# Minibinder mutants against a calcineurin-like phosphoesterase

The target is a calcineurin-like phosphoesterase family protein from Sphingomonadales; the sequence shown may be one domain of it.

Target sequence: MGVFDGQWLLLQGACVNQFFIADMHFGSASNAKWRGFSSSDAMDKAIIAAWRERVSPQDVVWVLGDVGNLEPLSDLPGEKRLIYGNADRPKGAFVVSGAFQSLEDEHILDTDEGPIFLVHKPTDAPLDRTPVLHGHTHSKPPEPDPRFVSVSVDKTGWGPITLAEVRARLAERASQAASAR

Starting minibinder, 72 residues: MRRRRRRFSDEEDRRMAEELREDLLEALRTRNYNSRPFRRLLRNPDASPRLRQHAAAAIEYLEENRARRRRR

Modelled complex:
Amino acid sequence: MGVFDGQWLLLQGACVNQFFIADMHFGSASNAKWRGFSSSDAMDKAIIAAWRERVSPQDVVWVLGDVGNLEPLSDLPGEKRLIYGNADRPKGAFVVSGAFQSLEDEHILDTDEGPIFLVHKPTDAPLDRTPVLHGHTHSKPPEPDPRFVSVSVDKTGWGPITLAEVRARLAERASQAASAR
Amino acid sequence: MRRRRRRFSDEEDRRMAEELREDLLEALRTRNYNSRPFRRLLRNPDASPRLRQHAAAAIEYLEENRARRRRR
Repeated sequence: MGVFDGQWLLLQGACVNQFFIADMHFGSASNAKWRGFSSSDAMDKAIIAAWRERVSPQDVVWVLGDVGNLEPLSDLPGEKRLIYGNADRPKGAFVVSGAFQSLEDEHILDTDEGPIFLVHKPTDAPLDRTPVLHGHTHSKPPEPDPRFVSVSVDKTGWGPITLAEVRARLAERASQAASAR
Repeated sequence: MRRRRRRFSDEEDRRMAEELREDLLEALRTRNYNSRPFRRLLRNPDASPRLRQHAAAAIEYLEENRARRRRR
């Protein structure tokens, strides 16, 4: 049984998972009511619990906008990176909070299976074949183009999802589109 | 065309973003809404896209706070 160098490198380099979430709307009474929660506190607790269950301190969490109240973030694990949504204003308050390692309007995430475009509104995505992760649309039907995947909490079951789960959703959408032809 | 490599490691980039945050907090605390240091960073060709986004957000916030102070 020889030394497994790949195992050593993974342990030393820290296995870092990437997660994606959007539209928490922390503290929003109207979102809580529409989502079927008894209060915004109940909604916030459900999202927090789902996040804590999945995310480790070394992981990266891409938040694709519409955060709501910032206070819950200070107790949530992971290095958080924001893609601004329309409700994330004023932008400087997000800088001051220190909650996010980065704050951008959009991002191209390089992966071993190619780039993925990160944006809050699907209508702000470029007109190309690049897969798109987005928020904004909440529980609405998915975009017609199968390259789009929503990571809104309404679609994820209240917590962040991994890059692997994103890839599975993209594959499922591509398969359904091919079958419909 | 700029073909220069960034001189900052990922750790240095994080440190500069934290310094920007601290500068913004100090400006707000002292009510000195001077955006010039952030505008210089926004124009710095070696600044990462992240640092430029942070600087832009800081400038906007200082201008909004300056406007609110005038109304009081």

Structures and outcomes alike are computed, not measured: a model judges each mutant's binding from its predicted interface.

1. With Arg21 to Leu and Ala57 to Pro in place, the binder appears to underperform the running best, which is the starting design. In that design Arg21, on the binder's first helix, lies against target residues Val95, Val96 and Gly98, and its side chain hydrogen-bonds to the backbone of Val96. Ala57, on the third helix, sits against target Lys91. The model gives no reliable placement for either new residue. Proline commonly disrupts helices, which may contribute, but the two replacements are not separated. The starting design stays the running best.

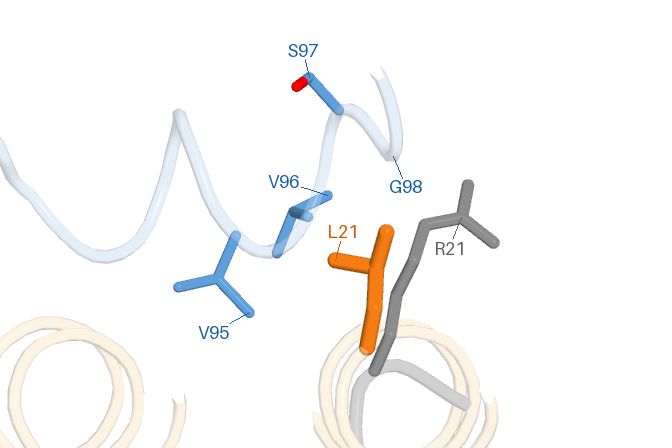
Arg21 to Leu, laid onto the earlier design's pose, with the old side chain in gray, the new one in orange and target residues Val95, Val96, Ser97 and Gly98 in blue. Only one of the repeated predictions is pictured each time, with dashes for its possible hydrogen bonds; a bond that most other predictions lack is treated as absent in the text.

2. Annotation for Arg14 to Glu, Leu25 to Gln and Glu64 to Asn: predicted to be affinity-reducing. Arg14, on the first helix, forms a salt bridge with target Glu79 and touches Gln101, although target Arg81, a like charge, is close by. Leu25 rests on target Val96, and Glu64, on the third helix, only grazes Pro90. None of the three new side chains is placed dependably. A likely factor is charge: Glu14 would bring a negative group towards negative Glu79. The running best is unchanged.

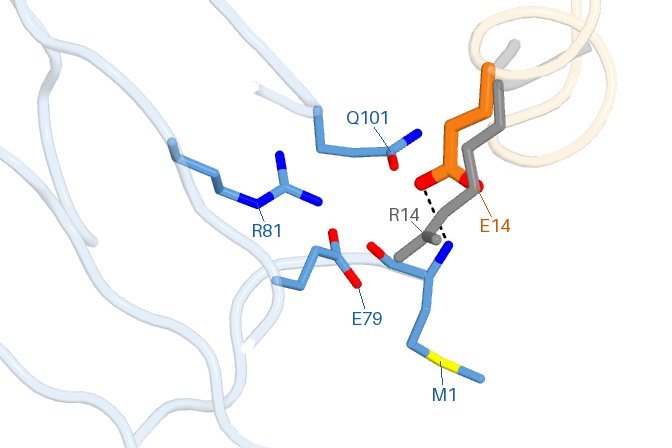
Arg14 to Glu, shown with target residues Glu79, Arg81 and Gln101.

3. The mutation of Arg21 to Ile and Tyr61 to Ile is predicted to compromise affinity for the target. Arg21 supplies the contacts with Val95, Val96 and Gly98 and the hydrogen bond to the Val96 backbone. Tyr61, on the third helix, covers target Pro90, Gly92, Ala93 and Val96. No trustworthy pose emerges for either isoleucine. Isoleucine's side chain cannot hydrogen-bond, so the bond made by Arg21 is probably lost; the share owed to Tyr61 remains unknown. The mutant is set aside.

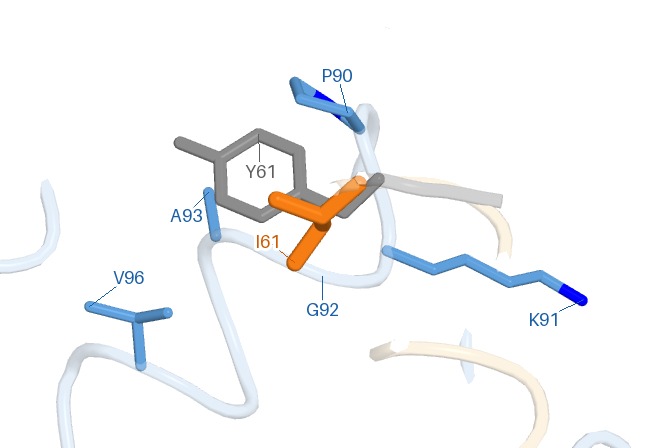
Tyr61 to Ile, laid onto the earlier design's pose, near target residues Pro90, Lys91, Gly92, Ala93 and Val96.

4. The mutant with Arg14 to Glu, Leu25 to Glu and Tyr61 to Gly has an estimated affinity lower than that of the running best. The original residues provide, in turn, the salt bridge with target Glu79, a hydrophobic contact with Val96, and broad cover over Pro90, Gly92, Ala93 and Val96. The replacements have no well-defined modelled positions. Glycine has no side chain with which to replace the tyrosine's cover, a plausible part of the loss. The starting design is kept.

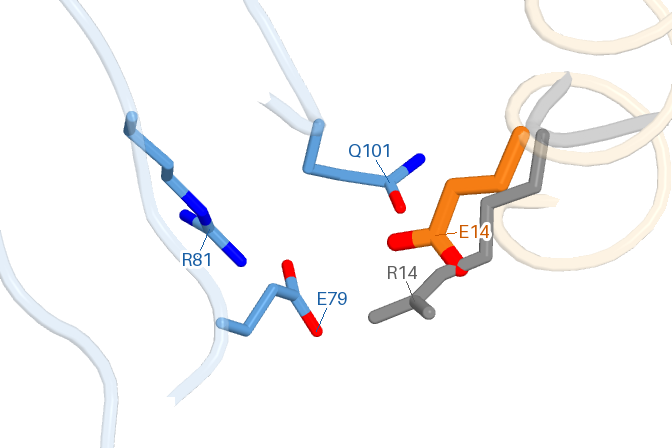
Arg14 to Glu, laid onto the earlier design's pose, with target residues Glu79, Arg81 and Gln101.

5. Arg14 to Met, Leu28 to His and Tyr61 to Arg are thought to leave this binder less able to bind the target. Arg14 pairs with target Glu79, and Tyr61 spans the Pro90 to Val96 stretch. Leu28, on the first helix, makes only marginal contact with Val96. The model does not settle on positions for the new side chains. Methionine is uncharged, so it cannot restore the salt bridge, which may explain part of the decline. None of the three replacements is carried forward.

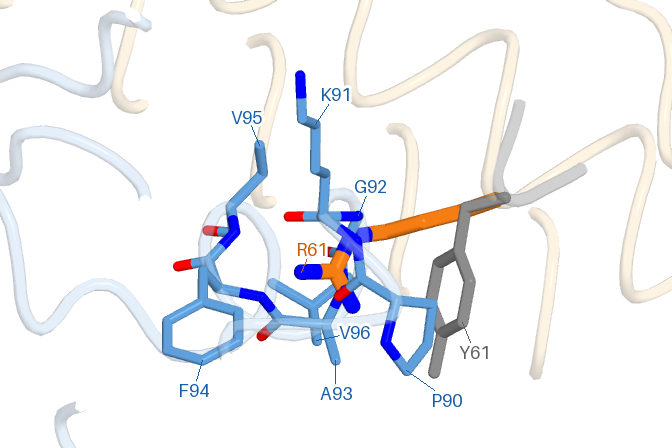
Tyr61 to Arg, laid onto the earlier design's pose, beside target residues Pro90, Gly92, Ala93 and Val96.

6. Predicted affinity for the target after Arg21 to Lys, Leu25 to Val and Glu60 to Pro: reduced. Arg21 and Leu25 both meet target Val96, with Arg21 also reaching Val95 and Gly98. Glu60, on the third helix, has a slight contact with Lys91. The mutant's contacts cannot be read with confidence. Lysine keeps the positive charge and valine stays hydrophobic, so the proline in the helix is a reasonable suspect, though nothing isolates it. The running best does not change.

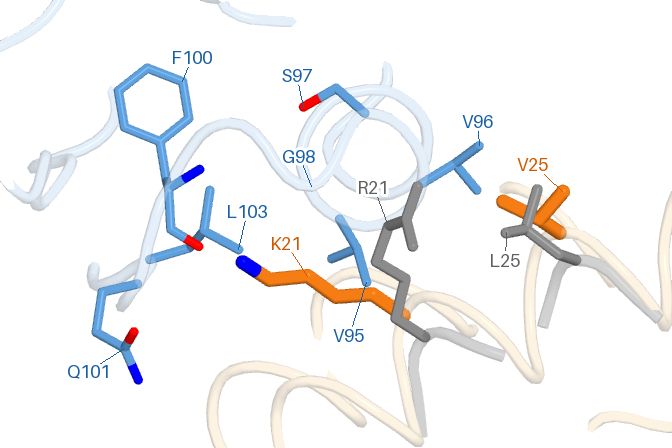
Arg21 to Lys and Leu25 to Val, laid onto the earlier design's pose, around target residues Val95, Val96, Ser97 and Gly98.

7. With Arg14 to Gln, Glu60 to Gln and Tyr61 to Phe in place, the binder appears to underperform the running best. Arg14 holds the salt bridge with target Glu79, Glu60 lies at the edge of Lys91, and Tyr61 rests on Pro90, Gly92, Ala93 and Val96. No firm contacts are modelled for the replacements. Phenylalanine preserves the aromatic ring, so the loss of charge at position 14 may matter more here, but this mutant cannot settle the point. The starting design stands.

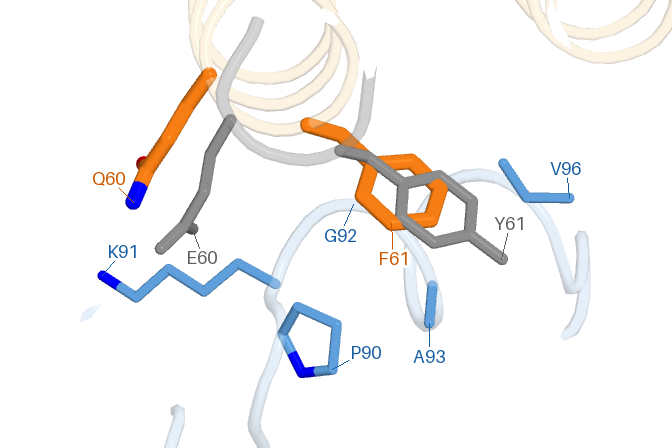
Tyr61 to Phe and Glu60 to Gln, with target residues Pro90, Lys91, Gly92, Ala93 and Val96.

8. Annotation for Arg21 to Lys and Leu28 to Ile: predicted to be affinity-reducing. Arg21 contacts target Val95, Val96 and Gly98 and bonds to the Val96 backbone, whereas Leu28 is peripheral, with a faint touch on Val96. Neither new residue has a dependable pose. Since lysine retains the positive charge, charge alone may not be enough at position 21; the accompanying Ile28 keeps this tentative. The running best remains the starting design.

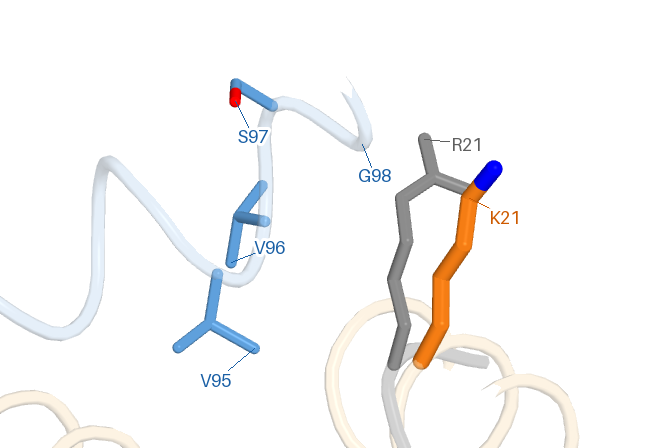
Arg21 to Lys, laid onto the earlier design's pose, near target residues Val95, Val96, Ser97 and Gly98.

9. The mutation of Leu25 to Phe, Ala57 to Pro and Glu60 to Leu is predicted to compromise affinity for the target. Leu25 sits on target Val96, Ala57 sits against Lys91, and Glu60 makes slight contact with that same lysine. The altered interface is not modelled confidently. Losing the negative charge of Glu60 beside positive Lys91 is one possible cost, alongside a proline within the helix. The mutant is not adopted.

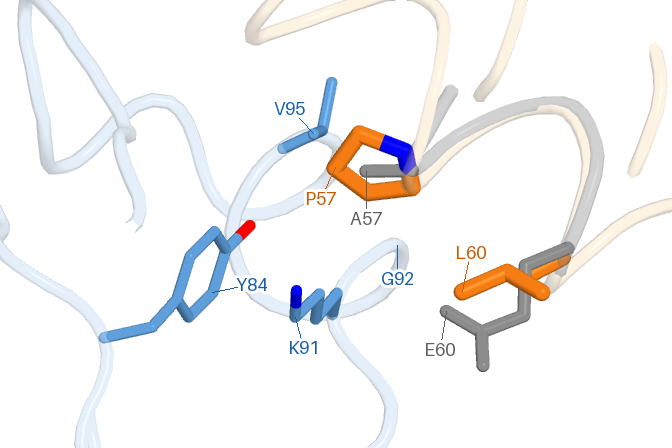
Ala57 to Pro and Glu60 to Leu, laid onto the earlier design's pose, with target residues Tyr84, Lys91, Gly92 and Val95.

10. The mutant with Arg14 to His, Leu28 to Phe and His54 to Leu has an estimated affinity lower than that of the running best. Arg14 forms the salt bridge with target Glu79, and Leu28 is marginal at Val96. His54, on the third helix, touches Leu103 and hydrogen-bonds through its side chain to that residue's backbone. The new side chains lack reliable positions. Leucine cannot make the hydrogen bond of His54, which may weaken this edge. The starting design is retained.

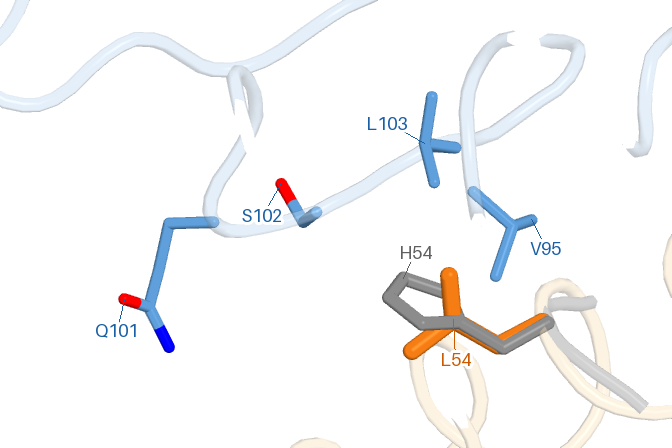
His54 to Leu, laid onto the earlier design's pose, facing target residues Val95, Gln101, Ser102 and Leu103.

11. Leu24 to Lys, Gln53 to Ile and Ala57 to His are thought to leave this binder less able to bind the target. Leu24, on the first helix, rests on target Val95 and Val96; Gln53, on the third, meets Glu104; Ala57 meets Lys91. The model offers no firm account of the new contacts. A charged lysine is a doubtful match for two valines, a probable but unisolated contribution. All three replacements are dropped.

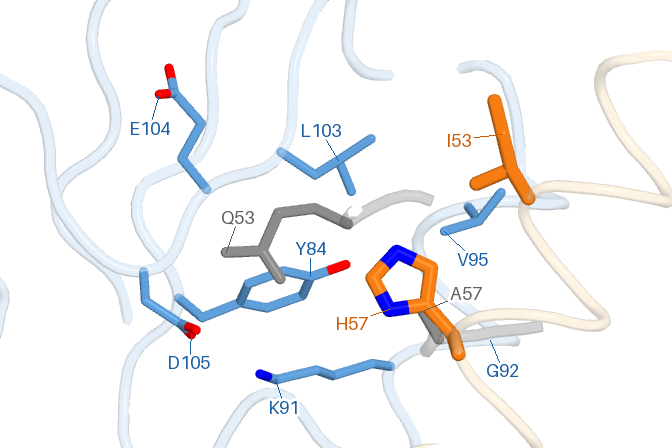
Ala57 to His and Gln53 to Ile, with target residues Lys91, Gly92, Leu103 and Glu104.

12. Predicted affinity for the target after Arg50 to Lys and Tyr61 to His: reduced. Arg50, on the third helix, hydrogen-bonds through its side chain to the backbone of target Gln101 and touches Ser102. Tyr61 covers Pro90, Gly92, Ala93 and Val96. Neither replacement is placed with confidence. Histidine is smaller and more polar than tyrosine, so it probably covers this largely nonpolar patch less well. The running best is still the starting design.

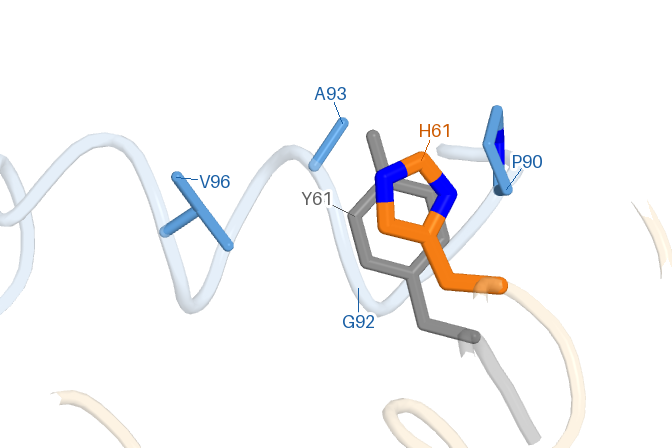
Tyr61 to His, beside target residues Pro90, Gly92, Ala93 and Val96.

13. With Arg50 to His, Gln53 to Leu and Glu64 to Arg in place, the binder appears to underperform the running best. Arg50 serves Gln101 and Ser102 on the target, Gln53 contacts Glu104, and Glu64 is peripheral at Pro90. The mutant's own contacts are too uncertain to describe. Leucine is a nonpolar partner for charged Glu104, which may count against it. The starting design carries on.

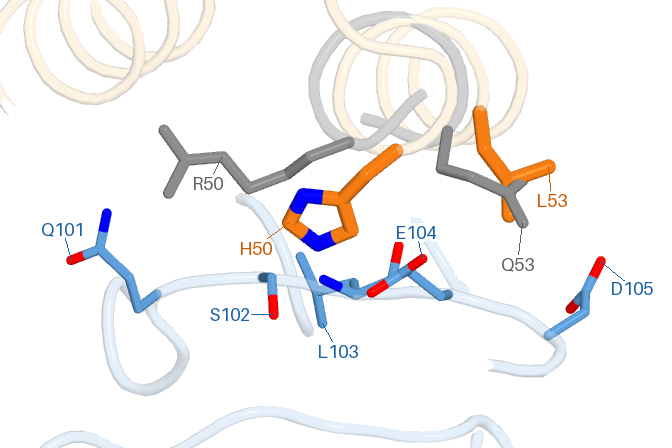
Arg50 to His and Gln53 to Leu, laid onto the earlier design's pose, near target residues Gln101, Ser102, Leu103 and Glu104.

14. Annotation for Leu20 to Val, Arg40 to Ala and Gln53 to Ser: predicted to be strongly affinity-enhancing. Val20, on the first helix, keeps the slight contact with target Val95 that Leu20 has. Position 40, on the second helix, has no steady target contact before or after. Ser53 still touches Glu104 and adds a side-chain hydrogen bond to the backbone of Leu103. That small polar gain may help, but the contacts hardly account for so large a change, and no single replacement can be credited. All three are carried forward in the new running best.

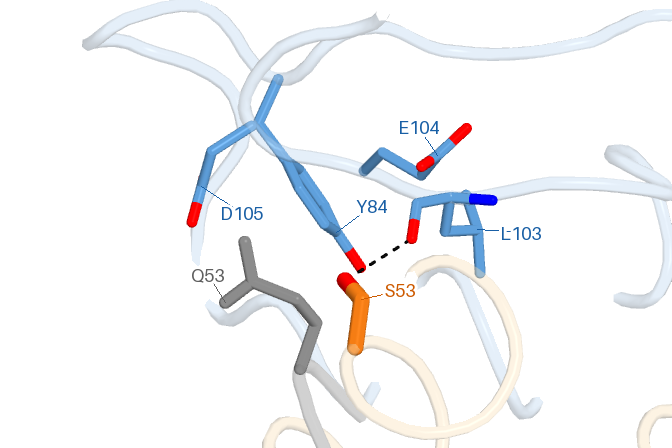
Gln53 to Ser, with target residues Tyr84, Leu103, Glu104 and Asp105.

15. The mutation of Leu25 to Ile and Arg50 to Asn is predicted to boost affinity for the target. Ile25 keeps the hydrophobic contact with target Val96. Arg50 bonds to the Gln101 backbone and touches Ser102 and Glu104; Asn50 keeps Ser102 and instead bonds through its side chain to the Leu103 backbone. His54 gives up its own bond to that backbone and its contact with Ser102, but gains Val95, while Arg21 remains on Val96. The shorter polar asparagine seems to suit this strand, though the two replacements are not separated. Both join the earlier three in the running best.

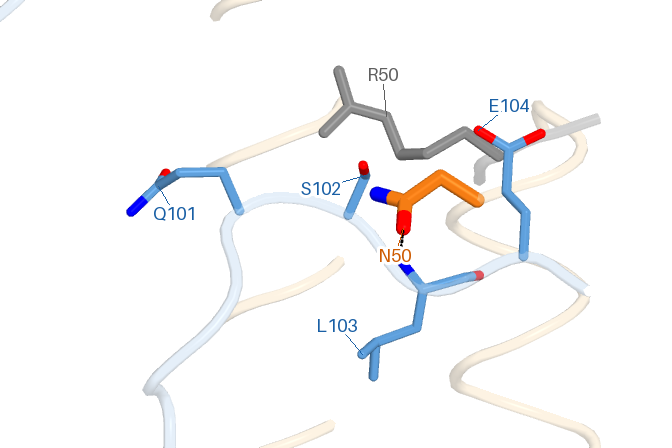
Arg50 to Asn, with target residues Gln101, Ser102, Leu103 and Glu104.

16. The mutant with Arg14 to Glu, Ala57 to Gly and Tyr61 to Leu has an estimated affinity lower than that of the running best. Glu14 exchanges the salt bridge with target Glu79 for a hydrogen bond to Gln101. Gly57 loses the contact with Lys91, while its backbone bonds to the backbone of Gly92. Leu61 keeps Pro90 and Gly92 but loses Ala93 and Val96, and Glu60 gains a side-chain bond to the Lys91 backbone. The new bonds apparently do not offset the lost charge pairing and cover. The running best is unchanged.

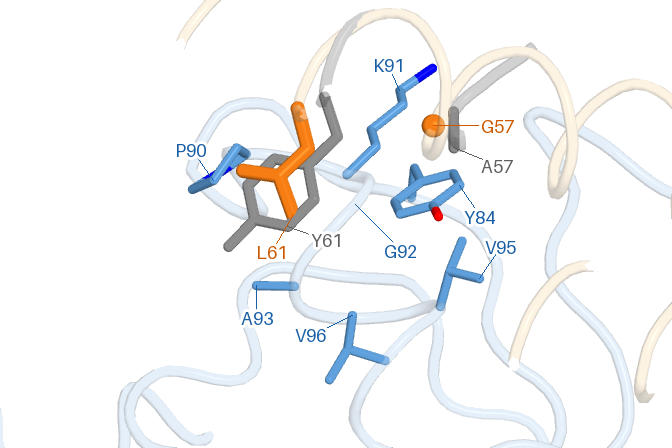
Tyr61 to Leu and Ala57 to Gly, around target residues Pro90, Lys91, Gly92, Ala93 and Val96.

17. Asp10 to Asn, Arg14 to Phe and Asn50 to Thr are thought to leave this binder far less able to bind the target. Position 10, on the first helix, has no steady contact in either form. Phe14 lies against target Arg81 and Gln101 but gives up the salt bridge with Glu79. Thr50 touches Ser102 and Glu104 yet loses the bond to the Leu103 backbone; His54 regains Ser102. Losing a charge pair and a hydrogen bond together may explain much of the drop. None of these replacements is kept.

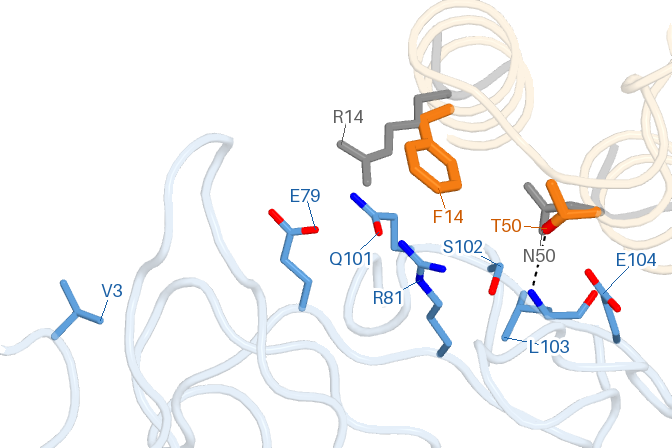
Asn50 to Thr and Arg14 to Phe, with target residues Glu79, Arg81, Gln101, Ser102 and Leu103.

18. Predicted affinity for the target after Arg21 to Ser, Leu24 to Ile and Glu60 to Lys: sharply reduced. Arg21 and Leu24 together cover target Val95 and Val96, with Arg21 also holding the Val96 backbone, and Glu60 is marginal at Lys91. The new residues have no dependable placement. Serine is much smaller than arginine and probably leaves part of this surface uncovered, while Lys60 would bring a like charge near Lys91. The running best is retained.

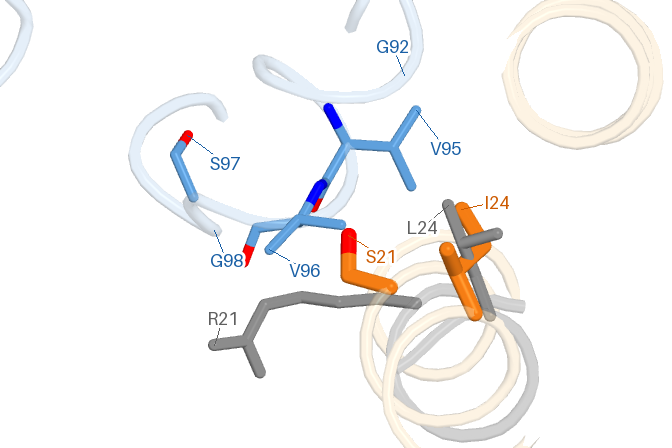
Arg21 to Ser and Leu24 to Ile, laid onto the earlier design's pose, near target residues Val95, Val96, Ser97 and Gly98.

The overall best is therefore the mutant of paragraph 15, carrying Leu20 to Val, Leu25 to Ile, Arg40 to Ala, Arg50 to Asn and Gln53 to Ser. It is predicted to bind far better than the starting design, through a confidently modelled interface.

Final design: MRRRRRRFSDEEDRRMAEEVREDLIEALRTRNYNSRPFRALLRNPDASPNLRSHAAAAIEYLEENRARRRRR

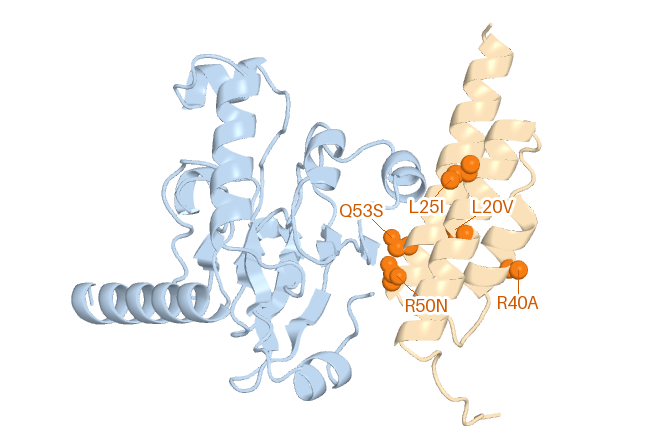
The whole final complex, with the target in pale blue, the binder in pale orange and the side chains that differ from the start as orange spheres.

What this target wants from a binder, as far as the predictions show, is a first helix that combines charge with hydrophobic cover. They favor arginine at position 14, facing Glu79; Glu, Met, Gln, His and Phe all appear in weaker mutants. They also favor arginine at 21, where Leu, Ile, Lys and Ser fare no better. Leucine at 24 and isoleucine at 25 suit Val95 and Val96. Polar or charged residues are best avoided there, although Val and Phe at 25 also occur in weaker mutants, so being hydrophobic is not sufficient.

On the third helix, short polar side chains at 50 and 53 suit the strand from Ser102 to Glu104: Asn50 and Ser53 both bond to the Leu103 backbone. Thr50, Ile53 and Leu53 appear only in weaker mutants. His54 adds contacts with Val95 and Leu103. Small alanine fits at 57 beside Lys91, with proline, histidine and glycine all disfavored. Tyrosine at 61 gives broad cover from Pro90 to Val96 that no tested replacement betters. At the margins, changes at 28, 60 and 64 bring no predicted gain.

Nearly every lesson carries the same doubt: replacements were always tested in groups, so these are preferences, not isolated effects.